# Refining a nanobody against a DUF86 domain protein

The target is a DUF86 domain-containing protein from the PVC group of bacteria, and the sequence used may represent just one domain.

Target sequence: MSERSSAVLIEDMREALQKIFVYTEGLSEKDFLSNEMVIDAVLRNFEVLGEAASKLPDGLKSEHNAIEWHKLIGIRNRPIHGYFGVSSAIVWQTISNDLPIVREQLEHLA

Starting nanobody: QVQLVESGGGLVQAGDSLRLACAASGITDDIFNMGWFRQAPGKEREYIARINVFLGLTYYADSVKGRYTISRDNAKNTAYLQMNSLKPEDTANYYCAANLASRSGRFTESNAYWGQGTQVTVSS

Predicted structure:
Amino acid sequence: MSERSSAVLIEDMREALQKIFVYTEGLSEKDFLSNEMVIDAVLRNFEVLGEAASKLPDGLKSEHNAIEWHKLIGIRNRPIHGYFGVSSAIVWQTISNDLPIVREQLEHLA
Amino acid sequence: QVQLVESGGGLVQAGDSLRLACAASGITDDIFNMGWFRQAPGKEREYIARINVFLGLTYYADSVKGRYTISRDNAKNTAYLQMNSLKPEDTANYYCAANLASRSGRFTESNAYWGQGTQVTVSS
């Protein structure tokens, strides 16, 4: 994987996160929970995030081991049954409380 | 309601390791974070670590970073705290905590369900 290819993948990850924030901007939790189209769009971008992370070179991931790459990658590979066990309320709280930390971590990549 | 039961506390020597467990029962499908706080004698309760239920991401207070590891067994609704290189300063009552997605998402003392605590004593 070339250095430019890694930069593109990192930008794909940043864009996926940005889309999640944009799609949920201005929504209350109640608005989000009642909007299947937004929920589906959010979940799709979690998959894009995980897929881009899976394609990054192992060397780059080893250099930035404060980021839990395996867990981000695992989003795309979660069993359907395991995923269906997660409520939309948990997804909403994750966007609000965890994704800003992930975004900051990705901003500090070279 | 959510019920949290801690186990694994005890008396150990400085430098030892210890593993705490916290089993969640009741209405557990709304748990957003599981984590740990501790309270040493005469001190305020201190946040230690949390794990996000959806992404599995882990977070640590600076006081324990590098020495403690939080993990979760999704199938058992059980969180674990692996504590390595223990110091006398780690002596405290350790409390499991969980917050619910249907409430505020911030993992704070005021926004959590609590276990009864398990004592960890580290002798010099």
């Amino acid at each position: 994987m070339s250095e430019r290819s890694s930069a593109v993948l990192i930008e794909d990850m940043r864009e996926a996160l940005q889309k999640i924030f944009v799609y949920t901007e201005g929504l209350s939790e109640k608005d989000f929970l009642s909007n299947e189209m937004v929920i589906d769009a959010v979940l799709r971008n979690f998959e894009v995030l995980g897929e881009a992370a899976s394609k990054l070179p192992d060397g780059l991931k080893s250099e930035h081991n404060a980021i839990e790459w395996h867990k981000l990658i695992g989003i795309r590979n979660r069993p359907i049954h395991g995923y269906f066990g997660v409520s939309s309320a948990i997804v909403w709280q994750t966007i609000s409380n965890d994704l800003p930390i992930v975004r900051e971590q990705l901003e500090h990549l070279a | 309601q959510v019920q949290l039961v801690e186990s694994g506390g005890g008396l150990v020597q400085a430098g030892d390791s210890l593993r705490l467990a916290c089993a969640a029962s009741g209405i557990t499908d709304d748990i957003f974070n599981m984590g740990w706080f501790r309270q040493a004698p005469g001190k305020e309760r201190e946040y230690i670590a949390r794990i996000n239920v959806f992404l599995g991401l882990t977070y640590y207070a600076d006081s324990v970073k590098g020495r403690y590891t939080i993990s979760r067994d999704n199938a058992k609704n059980t969180a674990y705290l692996q504590m390595n290189s223990l110091k006398p300063e780690d002596t405290a009552n350790y409390y499991c905590a969980a917050n619910l997605a249907s409430r505020s998402g911030r993992f704070t003392e005021s926004n959590a369900y609590w276990g009864q605590g398990t004592q960890v004593t580290v002798s010099s």

The site is mostly helical. It combines a hydrophobic patch, including target Phe46, Ile75 and Ile90, with a polar stretch carrying target Gln93, Asn97 and Asp98. The nanobody meets it with all three binding loops, CDR1, CDR2 and CDR3. Numbering is sequential along each chain and follows no antibody scheme.

Every structure and effect described here is computed rather than measured, with outcomes drawn from a model's assessment of the predicted interface. Each step makes replacements in the best design so far and is compared with it. Target residues are marked as such, and all others belong to the nanobody.

1. What happens with asparagine in place of Asp29 and leucine in place of Ala101? In CDR1, Asp29 grazes target Ser87 and Ile90. In CDR3, Ala101 rests against target Ala89 and Ile90, and its backbone hydrogen-bonds to target Gln93. Result: The design ranks far worse and is dropped. It cannot be placed reliably on the target, so contacts offer no explanation.

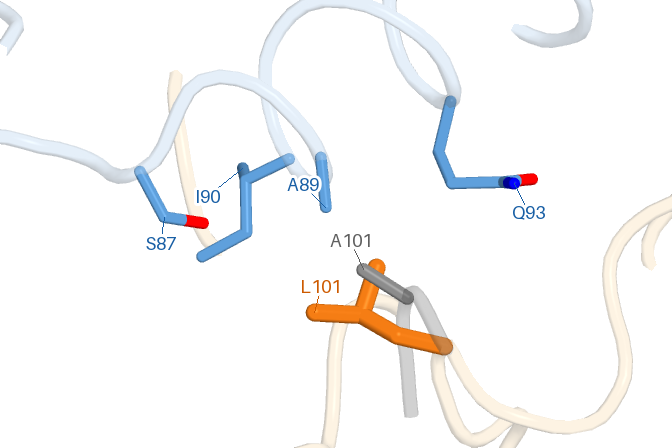
Leucine (orange) in place of Ala101 (gray), with target Ser87, Ala89, Ile90 and Gln93 in blue. Each close-up shows one of several predicted models, with close polar atoms joined by dashes; some don't hold up in repeat predictions, and the text doesn't count them.

2. Does it matter if CDR1 has leucine in place of Ile31, which only brushes target Ile90? Result: This is expected to be a far weaker binder, and the starting design stands. No trustworthy binding pose emerges. The two side chains differ only in branching, so loop shape may be involved.

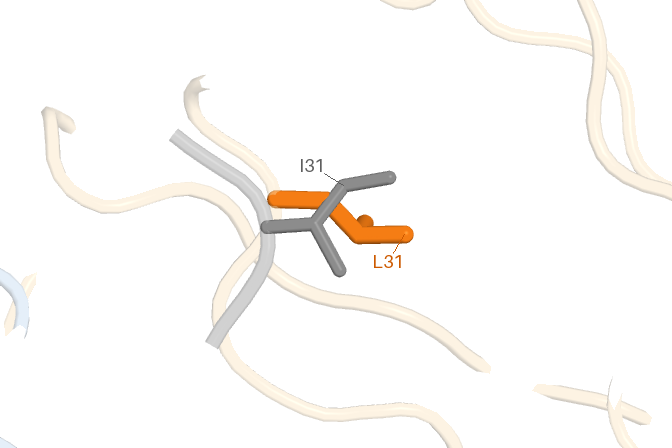
Leucine in place of Ile31, with no target residue near enough to draw.

3. What about serine in place of Phe32, a CDR1 ring lying against target Gln93, Thr94 and Asn97? Result: The nanobody is predicted to bind more tightly, and serine is kept. It contacts target Ile90 and hydrogen-bonds to target Gln93. A small hydroxyl-bearing side chain probably suits this largely polar surface better than a bulky ring.

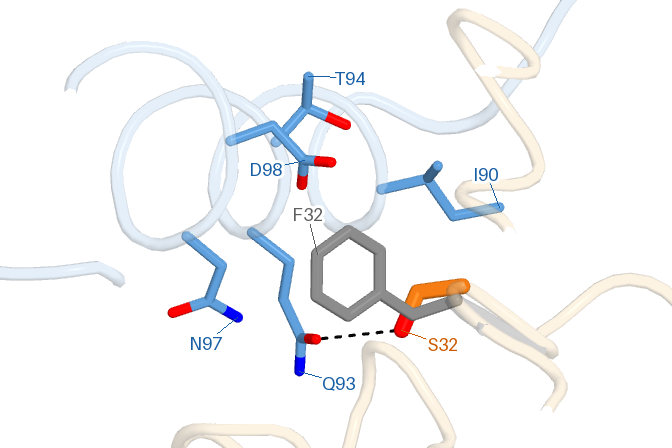
Serine in place of Phe32, beside target Ile90, Gln93, Thr94 and Asn97.

4. How does CDR3 respond to leucine in place of Asn99 and aspartate in place of Ser110? Asn99 just reaches target Gln93, while Ser110 has no lasting target contact. Result: The pair ranks better, and both are carried forward. Leu99 settles against target Gln93, while Asp110 stays off the interface. The added packing is a plausible cause, though neither replacement is tested alone.

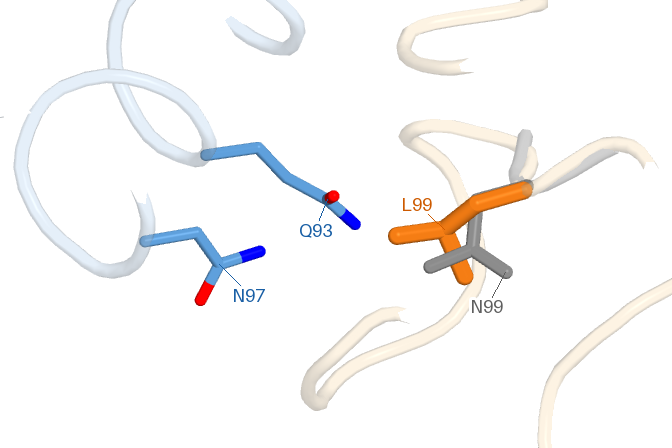
Leucine in place of Asn99, with target Gln93 and Asn97.

5. What follows from tyrosine in place of Ser32 and leucine in place of Val53? Ser32 contacts target Ile90 and bonds to target Gln93, while Val53 in CDR2 skims target Arg78. Result: Binding is predicted to be much weaker, so neither stays. Tyr32 hydrogen-bonds to target Asn97 instead, and Leu53 remains marginal. Leu99, Leu100 and Arg103 lose contacts with target Gln93, suggesting that a ring at position 32 crowds CDR3.

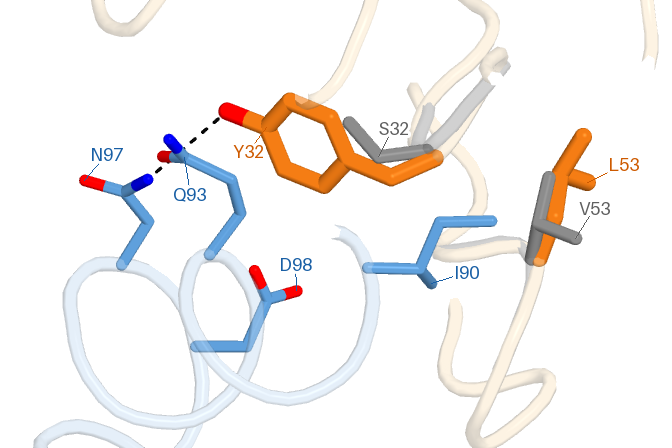
Tyrosine in place of Ser32 and leucine in place of Val53, with target Ile90, Gln93 and Asn97.

6. What if CDR3 carries serine in place of Arg103 and threonine in place of Arg106? The backbone of Arg103 bonds to target Gln93, and Arg106 lightly touches target Asn97. Result: The ranking is about unchanged, and the arginines remain. Both contacts survive the replacements, so these positive charges seem to contribute little.

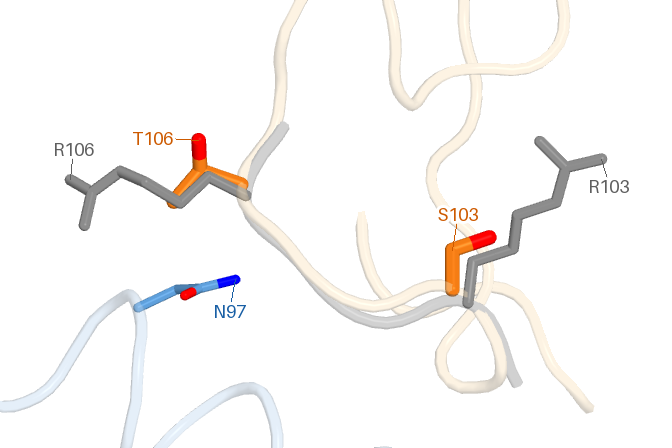
Serine in place of Arg103 and threonine in place of Arg106, with target Asn97.

7. How does the design fare with isoleucine in place of Asn33 and alanine in place of Gly56? Asn33 in CDR1 grazes target Gln93, and Gly56 in CDR2 makes a backbone hydrogen bond to target Lys71. Result: The pair is predicted to destabilize the complex greatly and is discarded. Ile33 leans on target Asn97, while Ala56 keeps the bond and presses against target Lys71. Ser32, Leu99 and Leu100 lose interactions with target Gln93, which may explain the decline.

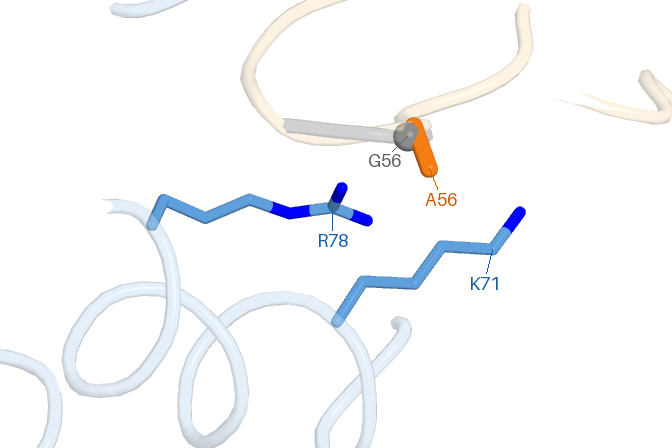
Alanine in place of Gly56, with target Lys71 and Arg78.

8. What comes of asparagine in place of Asp29 together with histidine in place of Gly105? Asp29 brushes target Ile90, and the backbone of Gly105 in CDR3 bonds to target Asn97. Result: The combination is expected to reduce affinity and is set aside. Asn29 stays peripheral, but His105 loses the bond and only skims target Gln93 and Asn97. A side chain here may hinder the loop's approach.

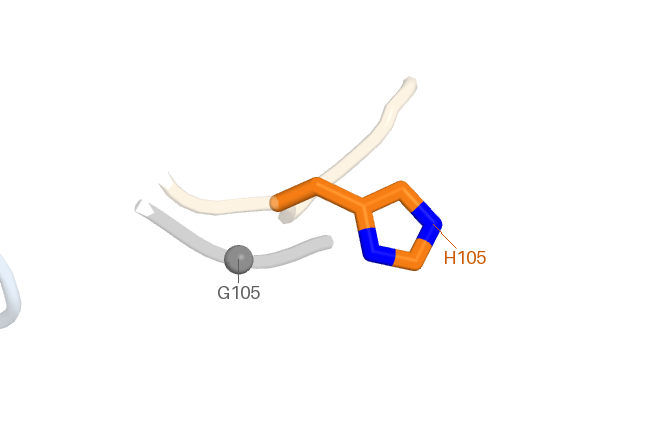
Histidine in place of Gly105, with no target residue within drawing distance.

9. Does isoleucine in place of Leu55 make a difference? This CDR2 leucine nestles against target Phe46, Ile75 and Thr94. Result: Predicted binding is much the same, so leucine stays. Ile55 trades target Phe46 for target Leu72 and retains the other partners, apparently an even exchange of hydrophobic contacts.

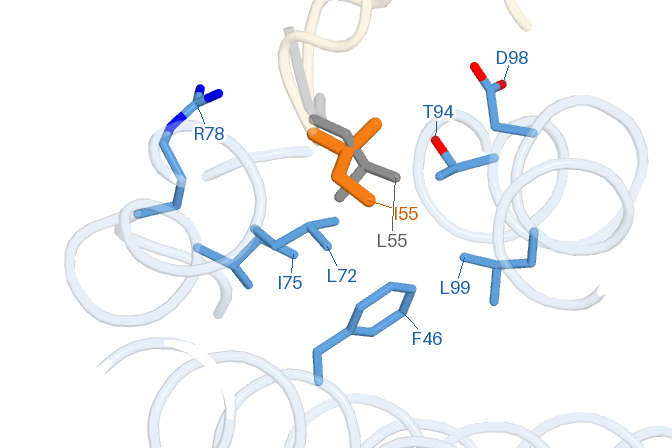
Isoleucine in place of Leu55, among target Phe46, Leu72, Ile75 and Thr94.

10. What is the effect of threonine in place of Gly105, whose backbone bonds to target Asn97? Result: The variant ranks worse, and glycine is retained. Thr105 preserves that bond and lies against target Gln93, but Arg103 loses its backbone bond to the same glutamine. This single replacement suggests that the loop needs glycine's small size or flexibility.

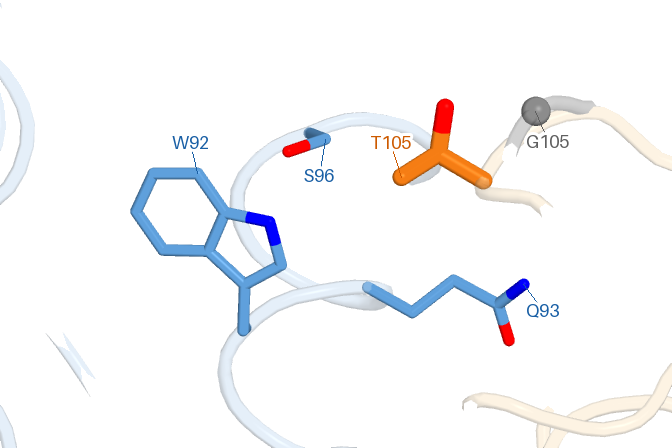
Threonine in place of Gly105, near target Trp92, Gln93 and Ser96.

11. What happens with tryptophan in place of Phe54 and glycine in place of Ser102? Phe54 in CDR2 contacts target Phe46, Val91 and Thr94, with a backbone bond to target Arg78. Ser102 in CDR3 has no regular target partner. Result: This is expected to be a stronger binder, and both replacements are adopted. Trp54 spreads across target Phe46, Ile75, Arg78, Pro79, Ile90 and Thr94, while Gly102 grazes target Glu29, Ala89 and Gln93. The larger ring may fill the hydrophobic patch better, although glycine could also contribute.

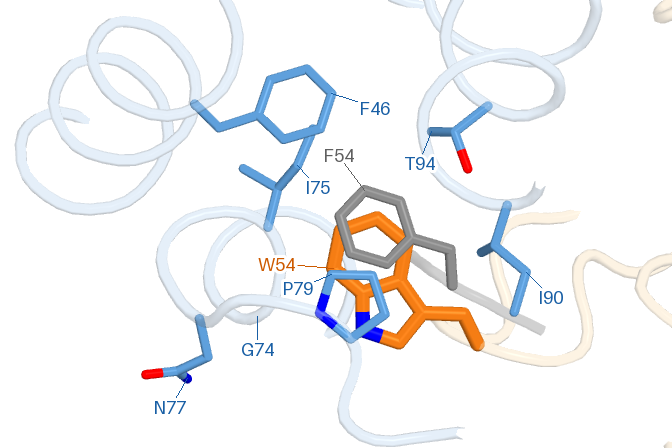
Tryptophan in place of Phe54, among target Phe46, Ile75, Pro79, Ile90 and Thr94.

12. How about phenylalanine in place of Leu55 with threonine in place of Gly105? Leu55 now rests on target Gly74 and Ile75, and the Gly105 backbone bonds to target Glu29 and Asn97. Result: The design is predicted to bind more weakly and is dropped. Phe55 reaches target Phe46, Ile75, Arg78 and Thr94, while Trp54 loses the first two. Thr105 hydrogen-bonds to target Glu29, Trp92 and Asn97. The neighboring rings may compete, but threonine alone is already unfavorable in step 10.

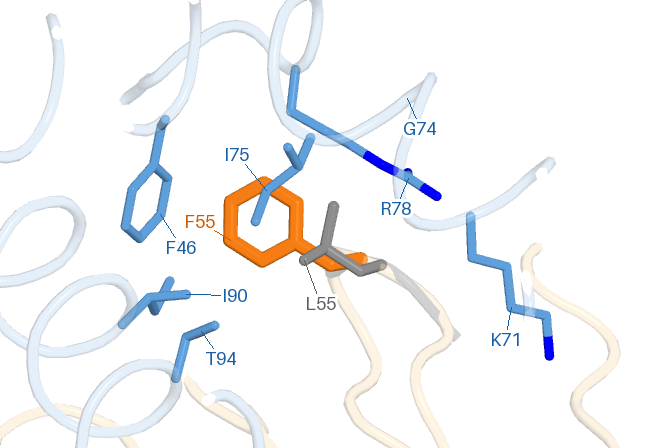
Phenylalanine in place of Leu55, with target Phe46, Gly74, Ile75, Arg78 and Thr94.

13. What do alanine in place of Gly56 and threonine in place of Arg106 do together? Gly56 bonds through its backbone to target Lys71, and Arg106 brushes target Ser96 and Asn97. Result: They are expected to reduce affinity, and neither is kept. Ala56 again adds contact with target Lys71, while Thr106 just reaches target Asn97. Since that threonine is tolerated in step 6, alanine is the likelier cause.

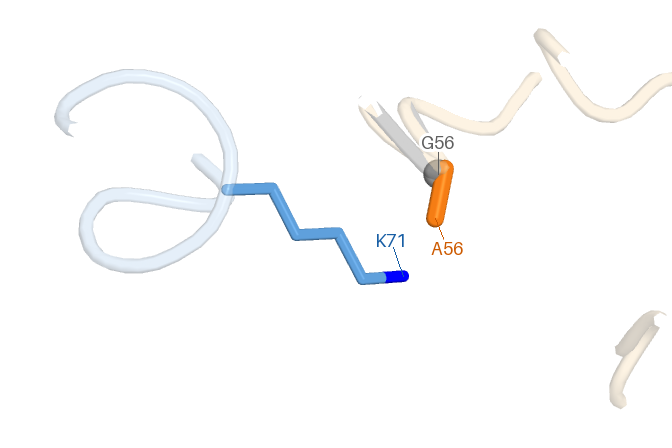
Alanine in place of Gly56, next to target Lys71.

14. What if CDR2 has isoleucine in place of Leu55 and alanine in place of Gly56? Leu55 contacts target Gly74 and Ile75, and Gly56 bonds to target Lys71. Result: This ranks worse, leaving the best design so far unchanged. Ile55 meets target Ile75 and Thr94. Ala56 keeps its bond and sits against target Lys71, which Leu57 no longer contacts. Though never tested alone, alanine's methyl group may disturb a turn that suits glycine.

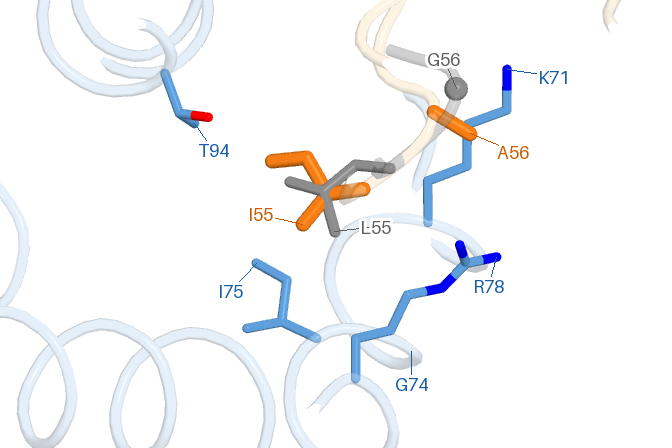
Isoleucine in place of Leu55 and alanine in place of Gly56, with target Lys71, Gly74, Ile75 and Thr94.

15. How does CDR3 respond to histidine in place of both Arg103 and Phe107? Arg103 now only skims target Glu29 and Gln93, while the Phe107 backbone bonds to target Asn97. Result: The variant is expected to be a much weaker binder and is discarded. His103 grazes target Asn97, His107 loses steady contact, and Trp54 parts from target Pro79 and Ile90. Changes in another loop suggest that the whole nanobody shifts.

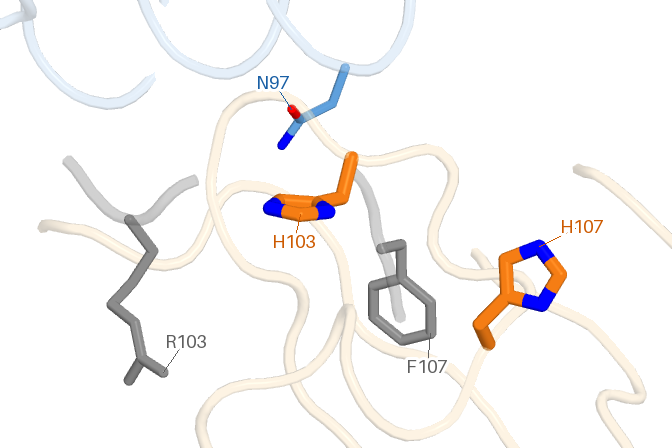
Histidine in place of Arg103 and Phe107 near target Asn97, with the old binder laid onto the new pose.

16. What does glycine in place of Ser104 do? This CDR3 serine makes only glancing contact with target Glu29 and Gln93. Result: The replacement is predicted to stabilize the complex and is kept. Gly104 forms backbone hydrogen bonds to both residues, although Gly105 gives up its bond to target Glu29. Removing the side chain probably lets the backbone fit more closely.

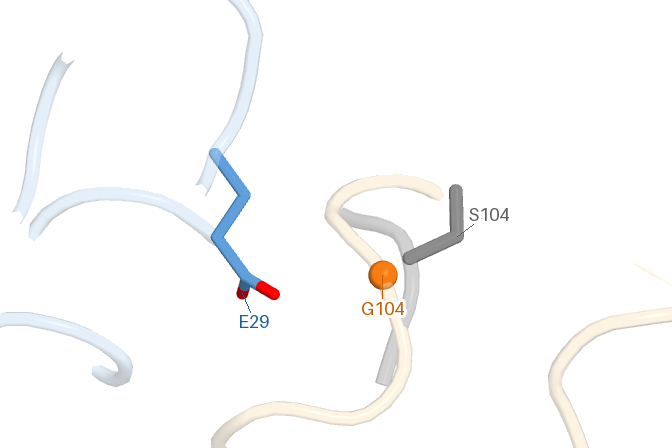
Glycine in place of Ser104, beside target Glu29.

17. What follows from serine in place of Gly102 and tryptophan in place of Phe107? Gly102 brushes target Glu29, Ala89 and Gln93, and Phe107 has its backbone bond to target Asn97. Result: Weaker binding is predicted, so neither is adopted. Ser102 has no lasting contact, and Trp107 keeps the bond. Trp54 loses target Ile75 and Pro79, and Leu55 loses target Gly74, so altering CDR3 may again unsettle CDR2.

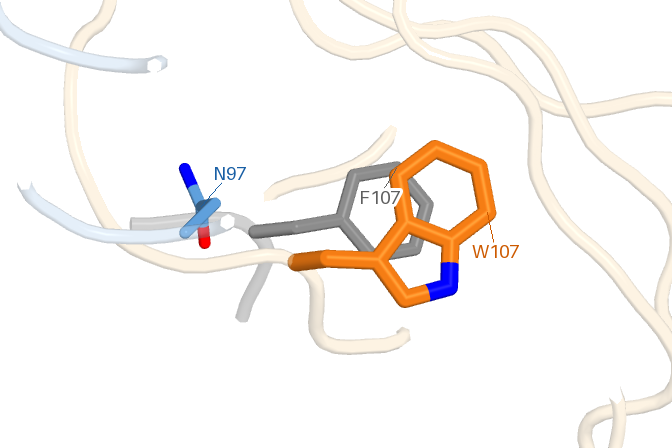
Tryptophan in place of Phe107, with target Asn97.

The best design overall comes from step 16 and ranks far better than the start, with a confidently predicted interface. Its new residues are Ser32, Trp54, Leu99, Gly102, Gly104 and Asp110.

Final nanobody: QVQLVESGGGLVQAGDSLRLACAASGITDDISNMGWFRQAPGKEREYIARINVWLGLTYYADSVKGRYTISRDNAKNTAYLQMNSLKPEDTANYYCAALLAGRGGRFTEDNAYWGQGTQVTVSS

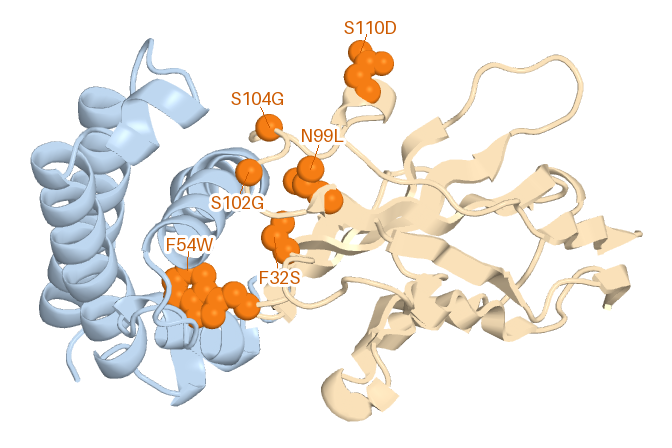
The final complex, with the target pale blue, the nanobody pale orange and side chains that differ from the start as orange spheres.

Against this target, the predictions favor a CDR2 that covers the hydrophobic patch with a large aromatic residue at 54 and an aliphatic one at 55, followed by glycine at 56. Polar contacts surround it, although no step tests them: Arg50 forms a salt bridge with target Asp98, Asn52 bonds to target Thr94 and Asp98, and Thr58 bonds to target Glu68.

Around target Glu29, Gln93 and Asn97, they favor a small polar residue at 32 and backbone hydrogen bonds from CDR3, with glycine at 104 and 105. Leu99, Gly102 and Phe107 also belong to the preferred design, on evidence from paired replacements only. The predictions argue against leucine at 31, rings at 32 and side chains at 105, and less directly against extra bulk at 56 or 101. Added contacts appear to be a poor trade when they loosen the hold on target Gln93 or draw Trp54 off its patch.